The target is a thioredoxin domain-containing protein from Mortierellaceae. Its site is a mostly helical surface where exposed nonpolar side chains lie among positively charged ones, and the binder is a 66-residue minibinder that meets it with two helices.

Target sequence: MAPQIASIIVECRSQEQLEQIIQNTKKVVVLYYSYAMPWGKIAEHKMHVCARALEKGNITTIPFVLVNYAEFYEYGGKIEVQPSTMIKYAAYVDGVERQTTGNSAELEGLVTGLL

Starting binder sequence: MSLSKKEKQAKKVLKIEKKMNKLPKKSLKQIEKAKAKGDEEEKAAILNVFDEKMAVLKAEKKKVEQ

Computed backbone of the complex, before any changes:
């Protein structure tokens, strides 16, 4: 059986770590969420499913970064999350936010657009 | 009870929105059961069904609001 957590999932612990990953990695997918919100938990699960699918396809060069803004206070004031769901997926290419969506159904399309 | 067309439309929208707000919790209960069994394929299937149900509800809401 594959590992419980895909190797490209990164649980972000600080603003500095987030900025380092975004600036030093060609392509990055970030989820901004709160683990206390049901929509946030759904969004987190979709990150794990999508990351595992890429890993099965031997695509391991795109980190999937989890930013739980309930515990990540410094960045909270700069996040534009979808008001009804309180989540945001963002694709970064060469350190630049290229695409975003507040709709978890659009994650696969956002990731496919990076391949 | 006789309701105006506007009131019937508003009631339909609110009913759909209530379903949309409850769906994440319902799907999470199913996901937690799949997780406890270690069934990652079931978890992915539940998330696909969630997306389909949400899309149907969004389309229904849009149609009622036209």
């Amino acid at each position: 059986m594959a590992p419980q957590i895909a190797s490209i999932i990164v649980e972000c612990r600080s603003q500095e770590q987030l900025e380092q990953i975004i600036q030093n990695t060609k392509k990055v997918v970030v989820l901004y969420y709160s683990y206390a919100m049901p929509w946030g938990k759904i969004a987190e699960h979709k990150m794990h499913v999508c990351a595992r699918a890429l890993e099965k396809g031997n695509i391991t060069t795109i980190p999937f970064v989890l930013v739980n803004y309930a515990e990540f206070y410094e960045y909270g004031g700069k996040i534009e999350v979808q008001p009804s769901t309180m989540i945001k997926y963002a694709a970064y290419v060469d350190g630049v936010e290229r695409q975003t969506t507040g709709n978890s159904a659009e994650l696969e399309g956002l990731v496919t657009g990076l391949l | 009870m006789s309701l105006s067309k506007k009131e019937k439309q508003a009631k339909k929208v609110l009913k759909i929105e209530k379903k949309m707000n409850k769906l994440p919790k319902k799907s999470l209960k199913q996901i937690e059961k799949a997780k406890a069994k270690g069934d990652e394929e079931e978890k992915a299937a539940i998330l696909n069904v969630f997306d389909e149900k949400m899309a149907v509800l969004k389309a229904e809401k849009k149609k009622v609001e036209q």

All structures and binding effects here are computed predictions, and none is an experimental measurement.

At the start, both binder helices reach a hydrophobic patch formed by target P38, W39 and I42. Helix 2 also runs past target H45 and V49 and forms salt bridges with target K46 and R52. Each step mutates the current lead, the best binder so far, beginning with the starting design.

Step 1 is L28->I/I31->H/K43->L/D51->Q. On helix 1, L28 rests against target P38, K41 and I42, and I31 against target H45. On helix 2, K43 touches target H45 and V49, and D51 pairs with target K46. For this variant, binding probably deteriorates sharply. No reliable bound arrangement emerges. Reshaped packing and a lost salt bridge are plausible causes, but cannot be separated.

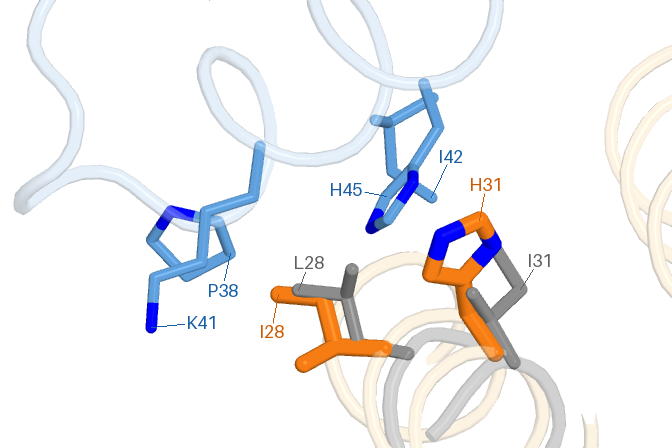
L28->I/I31->H is laid onto the earlier pose near target P38, K41, I42 and H45, with old side chains gray, new ones orange and target residues blue. Only one of the repeated predictions is pictured each time, with dashes for its possible hydrogen bonds; only those that persist from model to model count as bonds in the text.

Step 2 is P24->V/K25->F/K33->E, all on helix 1. P24 lies against target P38 and W39, K25 touches target P38, and K33 has no regular partner. According to the structural model, these mutations greatly decrease binding. The binder cannot be placed with confidence, which suggests that hydrophobicity alone does not satisfy this patch.

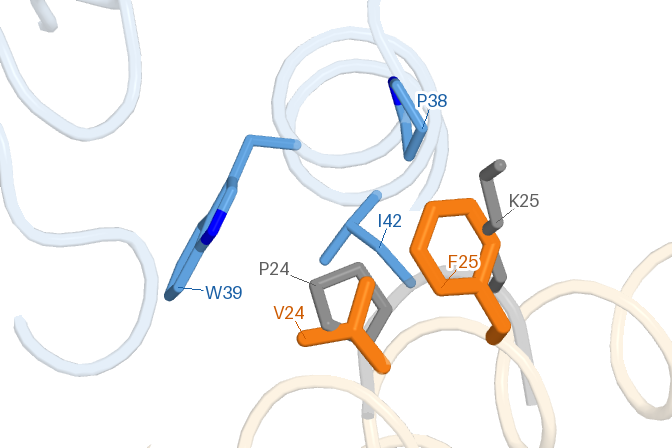
P24->V/K25->F is overlaid on the earlier pose beside target P38, W39 and I42.

Step 3 is K35->H/E40->Y/K43->Y. K35, late in helix 1, has no lasting contact. On helix 2, E40 forms the salt bridge with target R52, and K43 lies over target H45 and V49. Predicted binding improves, and the variant becomes the current lead. H35 meets target P3 and H45. Y40 contacts target P3, V49 and R52 and hydrogen-bonds to the backbone of that valine, while Y43 keeps the lysine's partners and adds a hydrogen bond to target H45. The rings probably help by combining broad surfaces with polar groups.

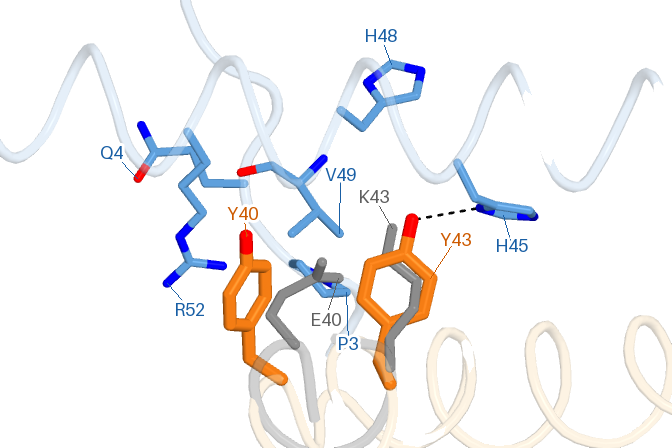
E40->Y/K43->Y is shown with target P3, H45, V49 and R52.

Step 4 is P24->S alone, replacing the ring that sits against target P38 and W39. For this variant, binding probably deteriorates severely. No dependable pose results. In this background, a small polar serine may be a poor substitute for proline's rigid, nonpolar ring.

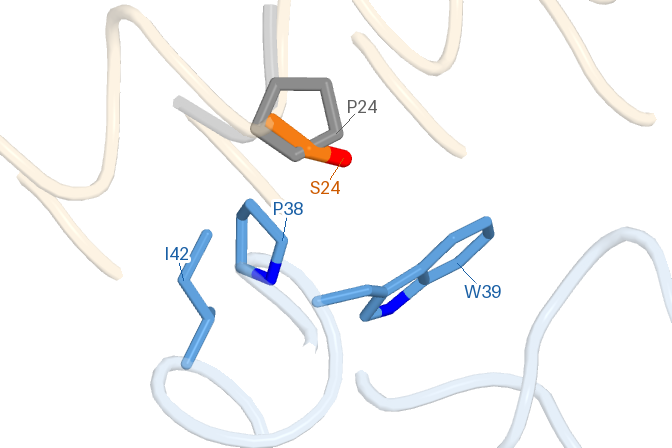
P24->S is shown near target P38, W39 and I42.

Step 5 is Y40->E, reverting the tyrosine that spans target P3, V49 and R52. According to the model, the reversion decreases binding. E40 regains the salt bridge with target R52 and still touches target P3, but loses both the packing and the hydrogen bond at target V49. The ring's coverage appears to be worth more than the charge pair.

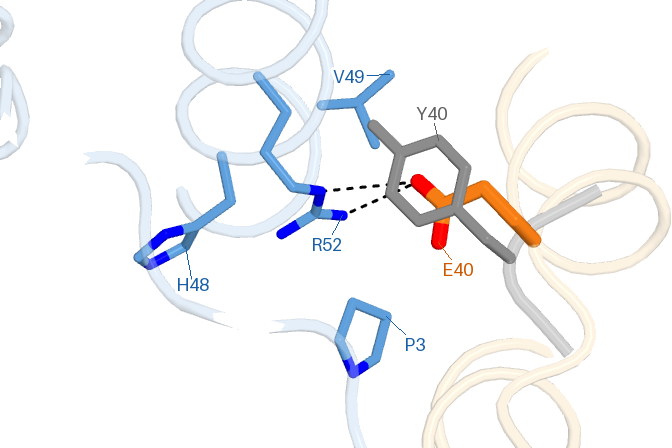
Y40->E is shown among target P3, H48, V49 and R52.

Step 6 is K29->E/H35->K/Y40->E/Y43->K. K29 has no regular partner, while the three rings cover target P3, H45, V49 and R52. Computed binding after these mutations deteriorates. E29 and K35 make no lasting contact, and K43 touches target H45 without the hydrogen bond. Again, the restored salt bridge at binder position 40 seems unable to compensate.

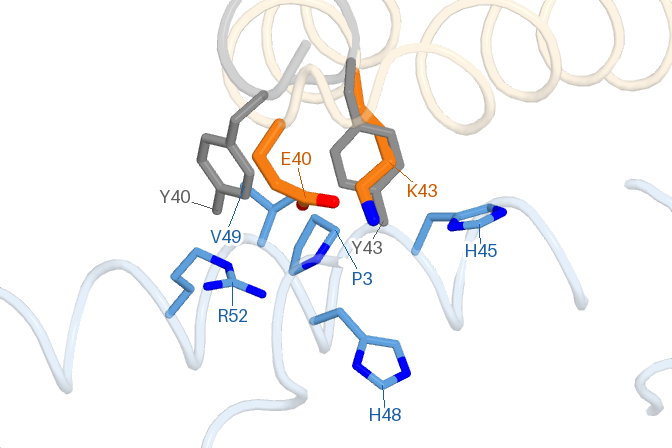
Y40->E/Y43->K appears with target P3, H45, V49 and R52.

Step 7 is P24->V/H35->Y/G38->W/L47->W. P24 touches target P38 and W39, H35 touches target P3 and H45, and G38, in the binder's loop, grazes the target's N-terminus. L47, on helix 2, lies against target H45, K46 and V49. For this variant, binding probably falls steeply. The binder adopts a different pose, with V24 at target A53, L54 and I59, and W47 at target R52 and A53. Tryptophan may be too large for the leucine's central seat, though any of the mutations could contribute.

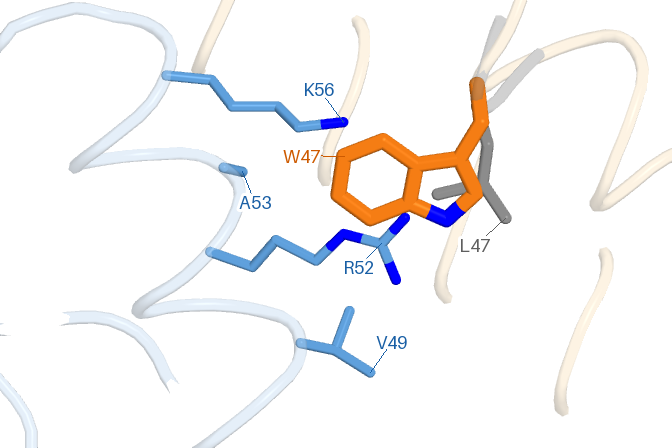
L47->W is shown near target V49, R52, A53 and K56, with the old binder laid onto the new pose.

Step 8 is I31->D/E32->D/L47->F/D51->E. I31 contacts target I42 and H45, E32 skims target K41 and H45, and L47 holds its central seat. D51 pairs with target K46 and hydrogen-bonds to target S104. The model predicts a large decrease in binding and finds no settled pose. Aspartate is costly to bury and unfavorable within a helix, which may be part of the reason.

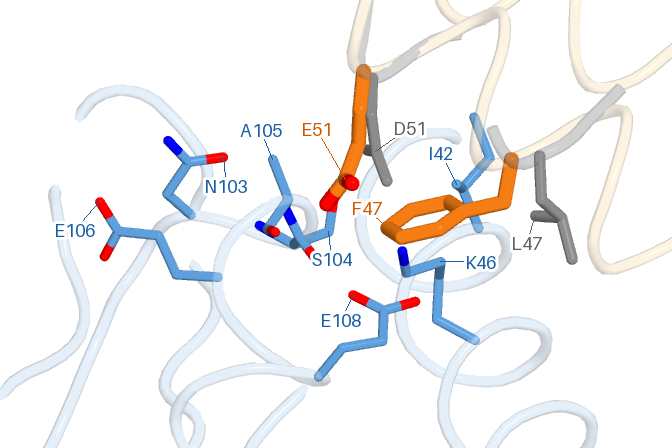
L47->F/D51->E is overlaid on the earlier pose near target I42, K46, S104 and E108.

Step 9 is A44->V, at a helix 2 alanine that only just reaches target V49. Predicted binding improves, and this variant is now the current lead. V44 sits against target V49, while binder Y40 and L47 give up their contacts with it, including the backbone hydrogen bond. The branched side chain probably fills space that alanine leaves open.

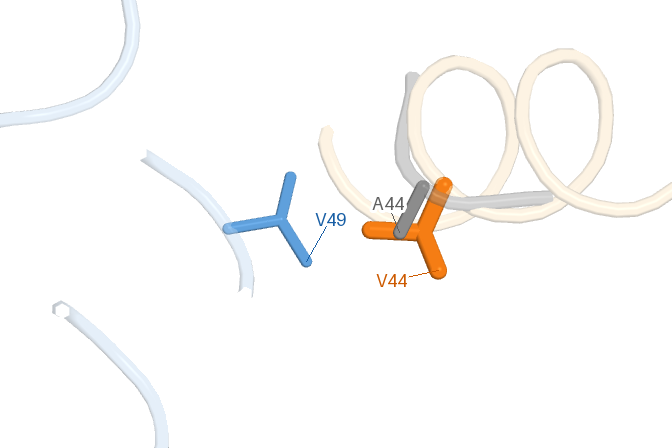
A44->V is shown opposite target V49.

Step 10 is S27->M/H35->I/Y43->M/K58->T. In the current lead, S27 grazes target I42, H35 touches target P3, Y43 engages target H45 and V49, and K58, far along helix 2, rests on target W39. For this variant, binding probably deteriorates greatly. M27, I35 and M43 make only glancing contacts, and T58 makes no lasting one. Thinner packing and the missing hydrogen bond to target H45 are likely causes.

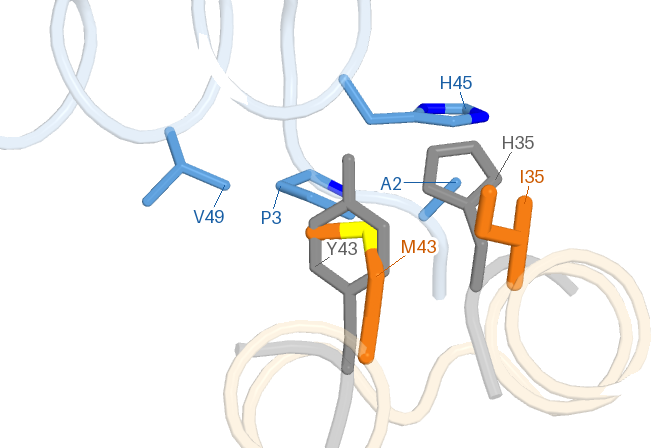
Y43->M/H35->I appears with target A2, P3, H45 and V49.

Step 11 is K37->A/Y40->M/D51->R. K37 brushes target M1, and Y40 lies against target P3 and R52. D51 pairs with target K46 and hydrogen-bonds to target S104 and the backbone of target A105. According to the model, binding decreases sharply. No trustworthy pose remains. Arginine would put positive charge beside target K46 and could not accept aspartate's hydrogen bonds, making it a reasonable suspect.

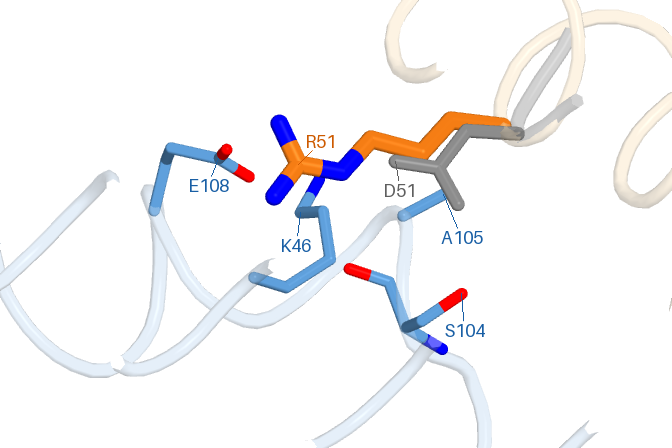
D51->R is laid onto the earlier pose beside target K46, S104, A105 and E108.

Step 12 is K37->A/G38->S/Y40->F. K37 and G38 both skim target M1, while Y40 spans target P3 and R52. Modelled binding after these mutations deteriorates. F40 keeps target R52 but loses target P3, which S38 only grazes, and A37 has no regular partner. The tyrosine hydroxyl may help seat the ring, or the loop may need glycine's flexibility.

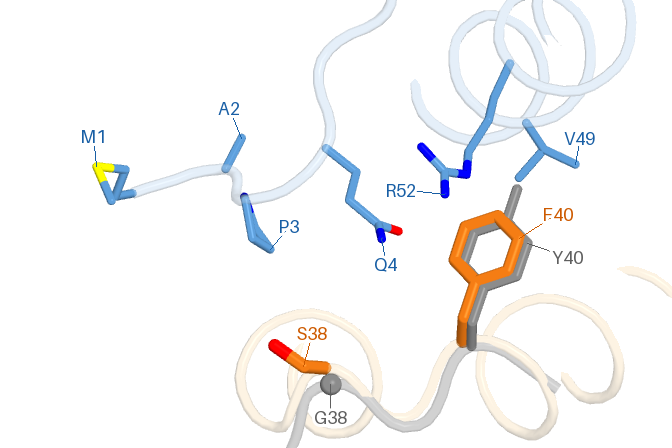
Y40->F/G38->S is shown with target M1, P3, V49 and R52.

Step 13 is G38->S/Y43->R/F50->Y. G38 lies near target M1, Y43 hydrogen-bonds to target H45, and F50, on helix 2, covers target W39 and I42. For this variant, binding probably weakens drastically. Its placement is uncertain. Arginine near a basic surface, a hydroxyl in the hydrophobic patch and a less flexible loop could each be responsible.

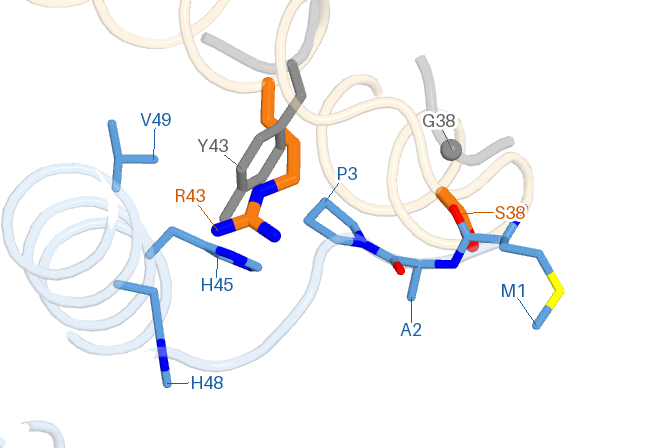
Y43->R/G38->S is overlaid on the earlier pose near target M1, P3, H45 and V49.

Step 14 is K58->L alone, replacing the lysine that rests on target W39. According to the model, it leaves binding essentially unaffected, and the current lead stays. L58 makes only a faint contact with target N103, so the lysine's contact with the tryptophan appears dispensable.

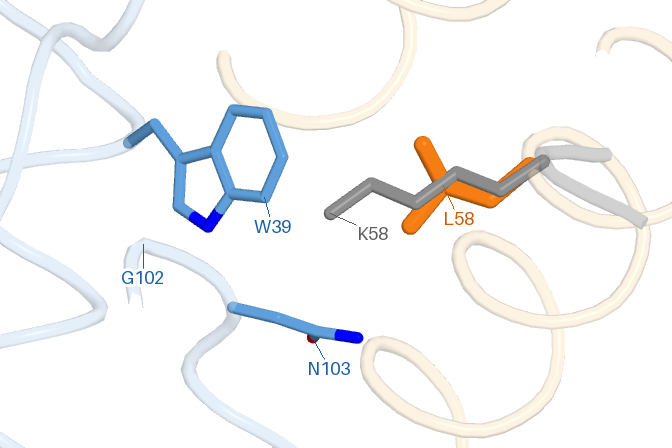
K58->L is shown beside target W39, G102 and N103.

Step 15 is K25->L/E32->D/Y40->E/K58->Q. K25 touches target P38, E32 hydrogen-bonds to target H45 in the current lead, Y40 spans target P3 and R52, and K58 meets target W39. Predicted binding deteriorates heavily. L25 keeps its partner, E40 pairs with target R52, and Q58 hydrogen-bonds to target N103. However, the shorter D32 loses its hydrogen bond, and binder I31 leaves target I42. Removing the tyrosine probably contributes, as in step 5.

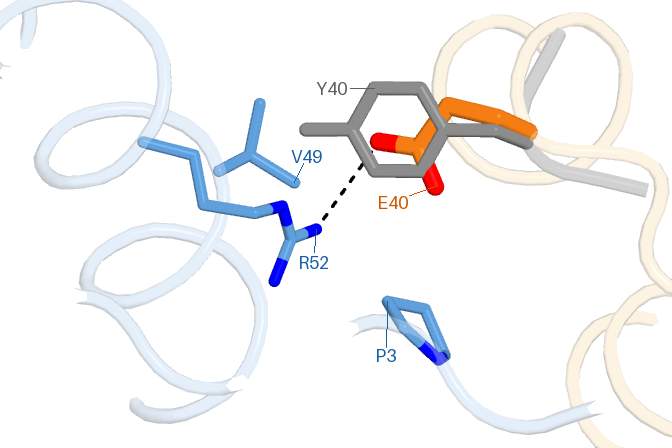
Y40->E appears with target P3, V49 and R52.

Step 16 is G38->L/Y43->D/V44->L/K58->H. G38 skims target M1, Y43 and V44 together cover target H45 and V49, and K58 touches target W39. For this variant, binding probably deteriorates sharply. The model cannot settle on a complex. Aspartate would strip away the aromatic cover, and leucine may crowd the space that valine fits.

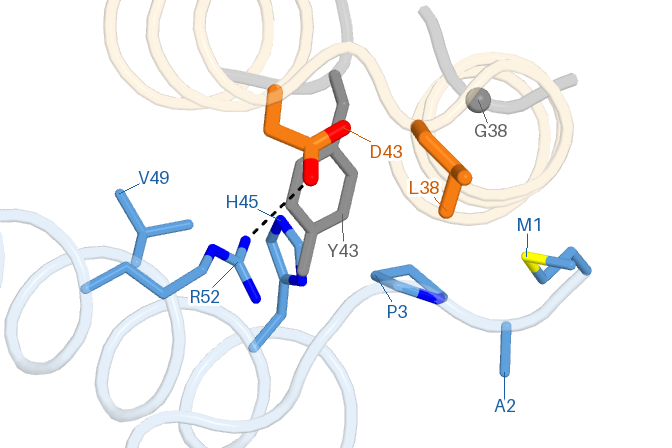
Y43->D/G38->L is shown near target M1, P3, H45 and V49.

Step 17 is L28->Y/H35->W/K37->R/V44->W. L28 nestles among target P38, K41 and I42, H35 touches target P3, K37 grazes target M1, and V44 meets target V49. According to the model, these mutations greatly decrease binding. No convincing pose is found. Every replacement is larger, so overcrowding is a plausible explanation.

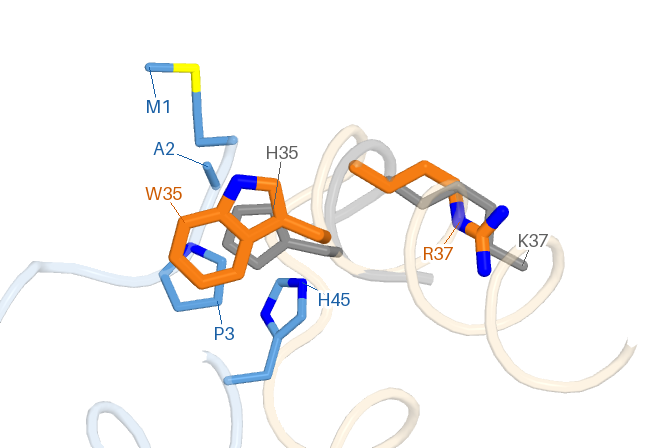
H35->W/K37->R is laid onto the earlier pose beside target M1, A2, P3 and H45.

Step 18 is E17->D/P24->S/Q30->K/K58->L. E17 and Q30, on helix 1, have no regular partners, P24 lies against target P38 and W39, and K58 touches target W39. Predicted binding improves, and the variant becomes the current lead. S24 keeps both of proline's partners, L58 contacts target W39 and N103, and binder M20 now reaches target W39 too. D17 and K30 stay off the interface. Fuller enclosure of the tryptophan may account for the gain. Yet P24->S alone is strongly unfavorable in an earlier lead and K58->L alone is neutral, and the contacts do not explain why the combination behaves differently.

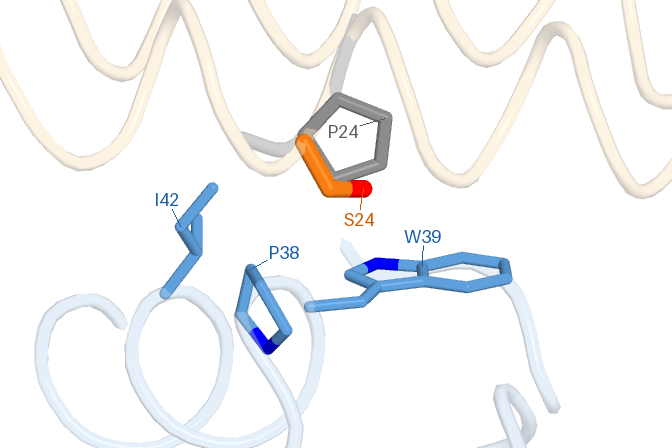
P24->S is shown with target P38, W39 and I42.

The best design overall is the step 18 variant, carrying E17->D/P24->S/Q30->K/K35->H/E40->Y/K43->Y/A44->V/K58->L from steps 3, 9 and 18. It is predicted to bind far better than the start, and its interface is modelled with confidence.

Final binder sequence: MSLSKKEKQAKKVLKIDKKMNKLSKKSLKKIEKAHAKGDYEEYVAILNVFDEKMAVLLAEKKKVEQ

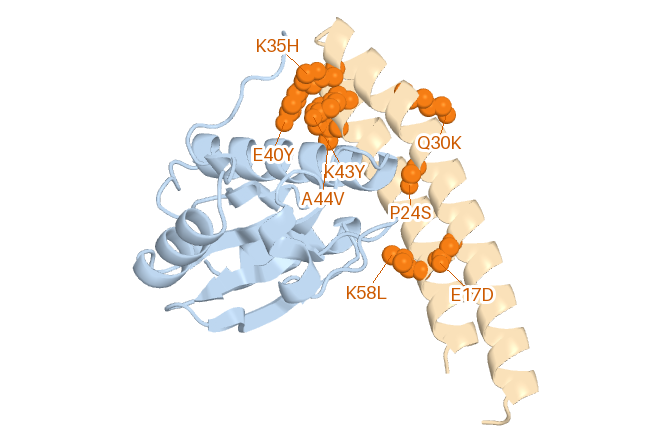
The whole final complex is shown with the target pale blue, the binder pale orange and side chains that differ from the start as orange spheres.

The predictions favor a binder that surrounds target P38, W39 and I42 with well-fitted nonpolar side chains, here M20, L28, I31, F50, M54 and L58. Several of these are never varied alone, so their roles are inferred from contacts. Toward target P3, H45, V49 and R52, the preferred binder residues are histidine at 35, tyrosines at 40 and 43, a compact valine at 44 and leucine at 47. Single mutations support Y40 over glutamate and V44 over alanine. Binder D51 supplies a short acidic partner for target K46 and S104, and the backbone of loop residue G38 hydrogen-bonds to that of target M1.

The predictions disfavor combinations that put bulky aromatics at binder positions 28, 44 or 47, remove the ring at 43, or replace G38 or D51, although blame within those combinations is unresolved. Binder position 24 depends on context: proline serves in the earlier leads, while serine is favored only alongside its accompanying mutations.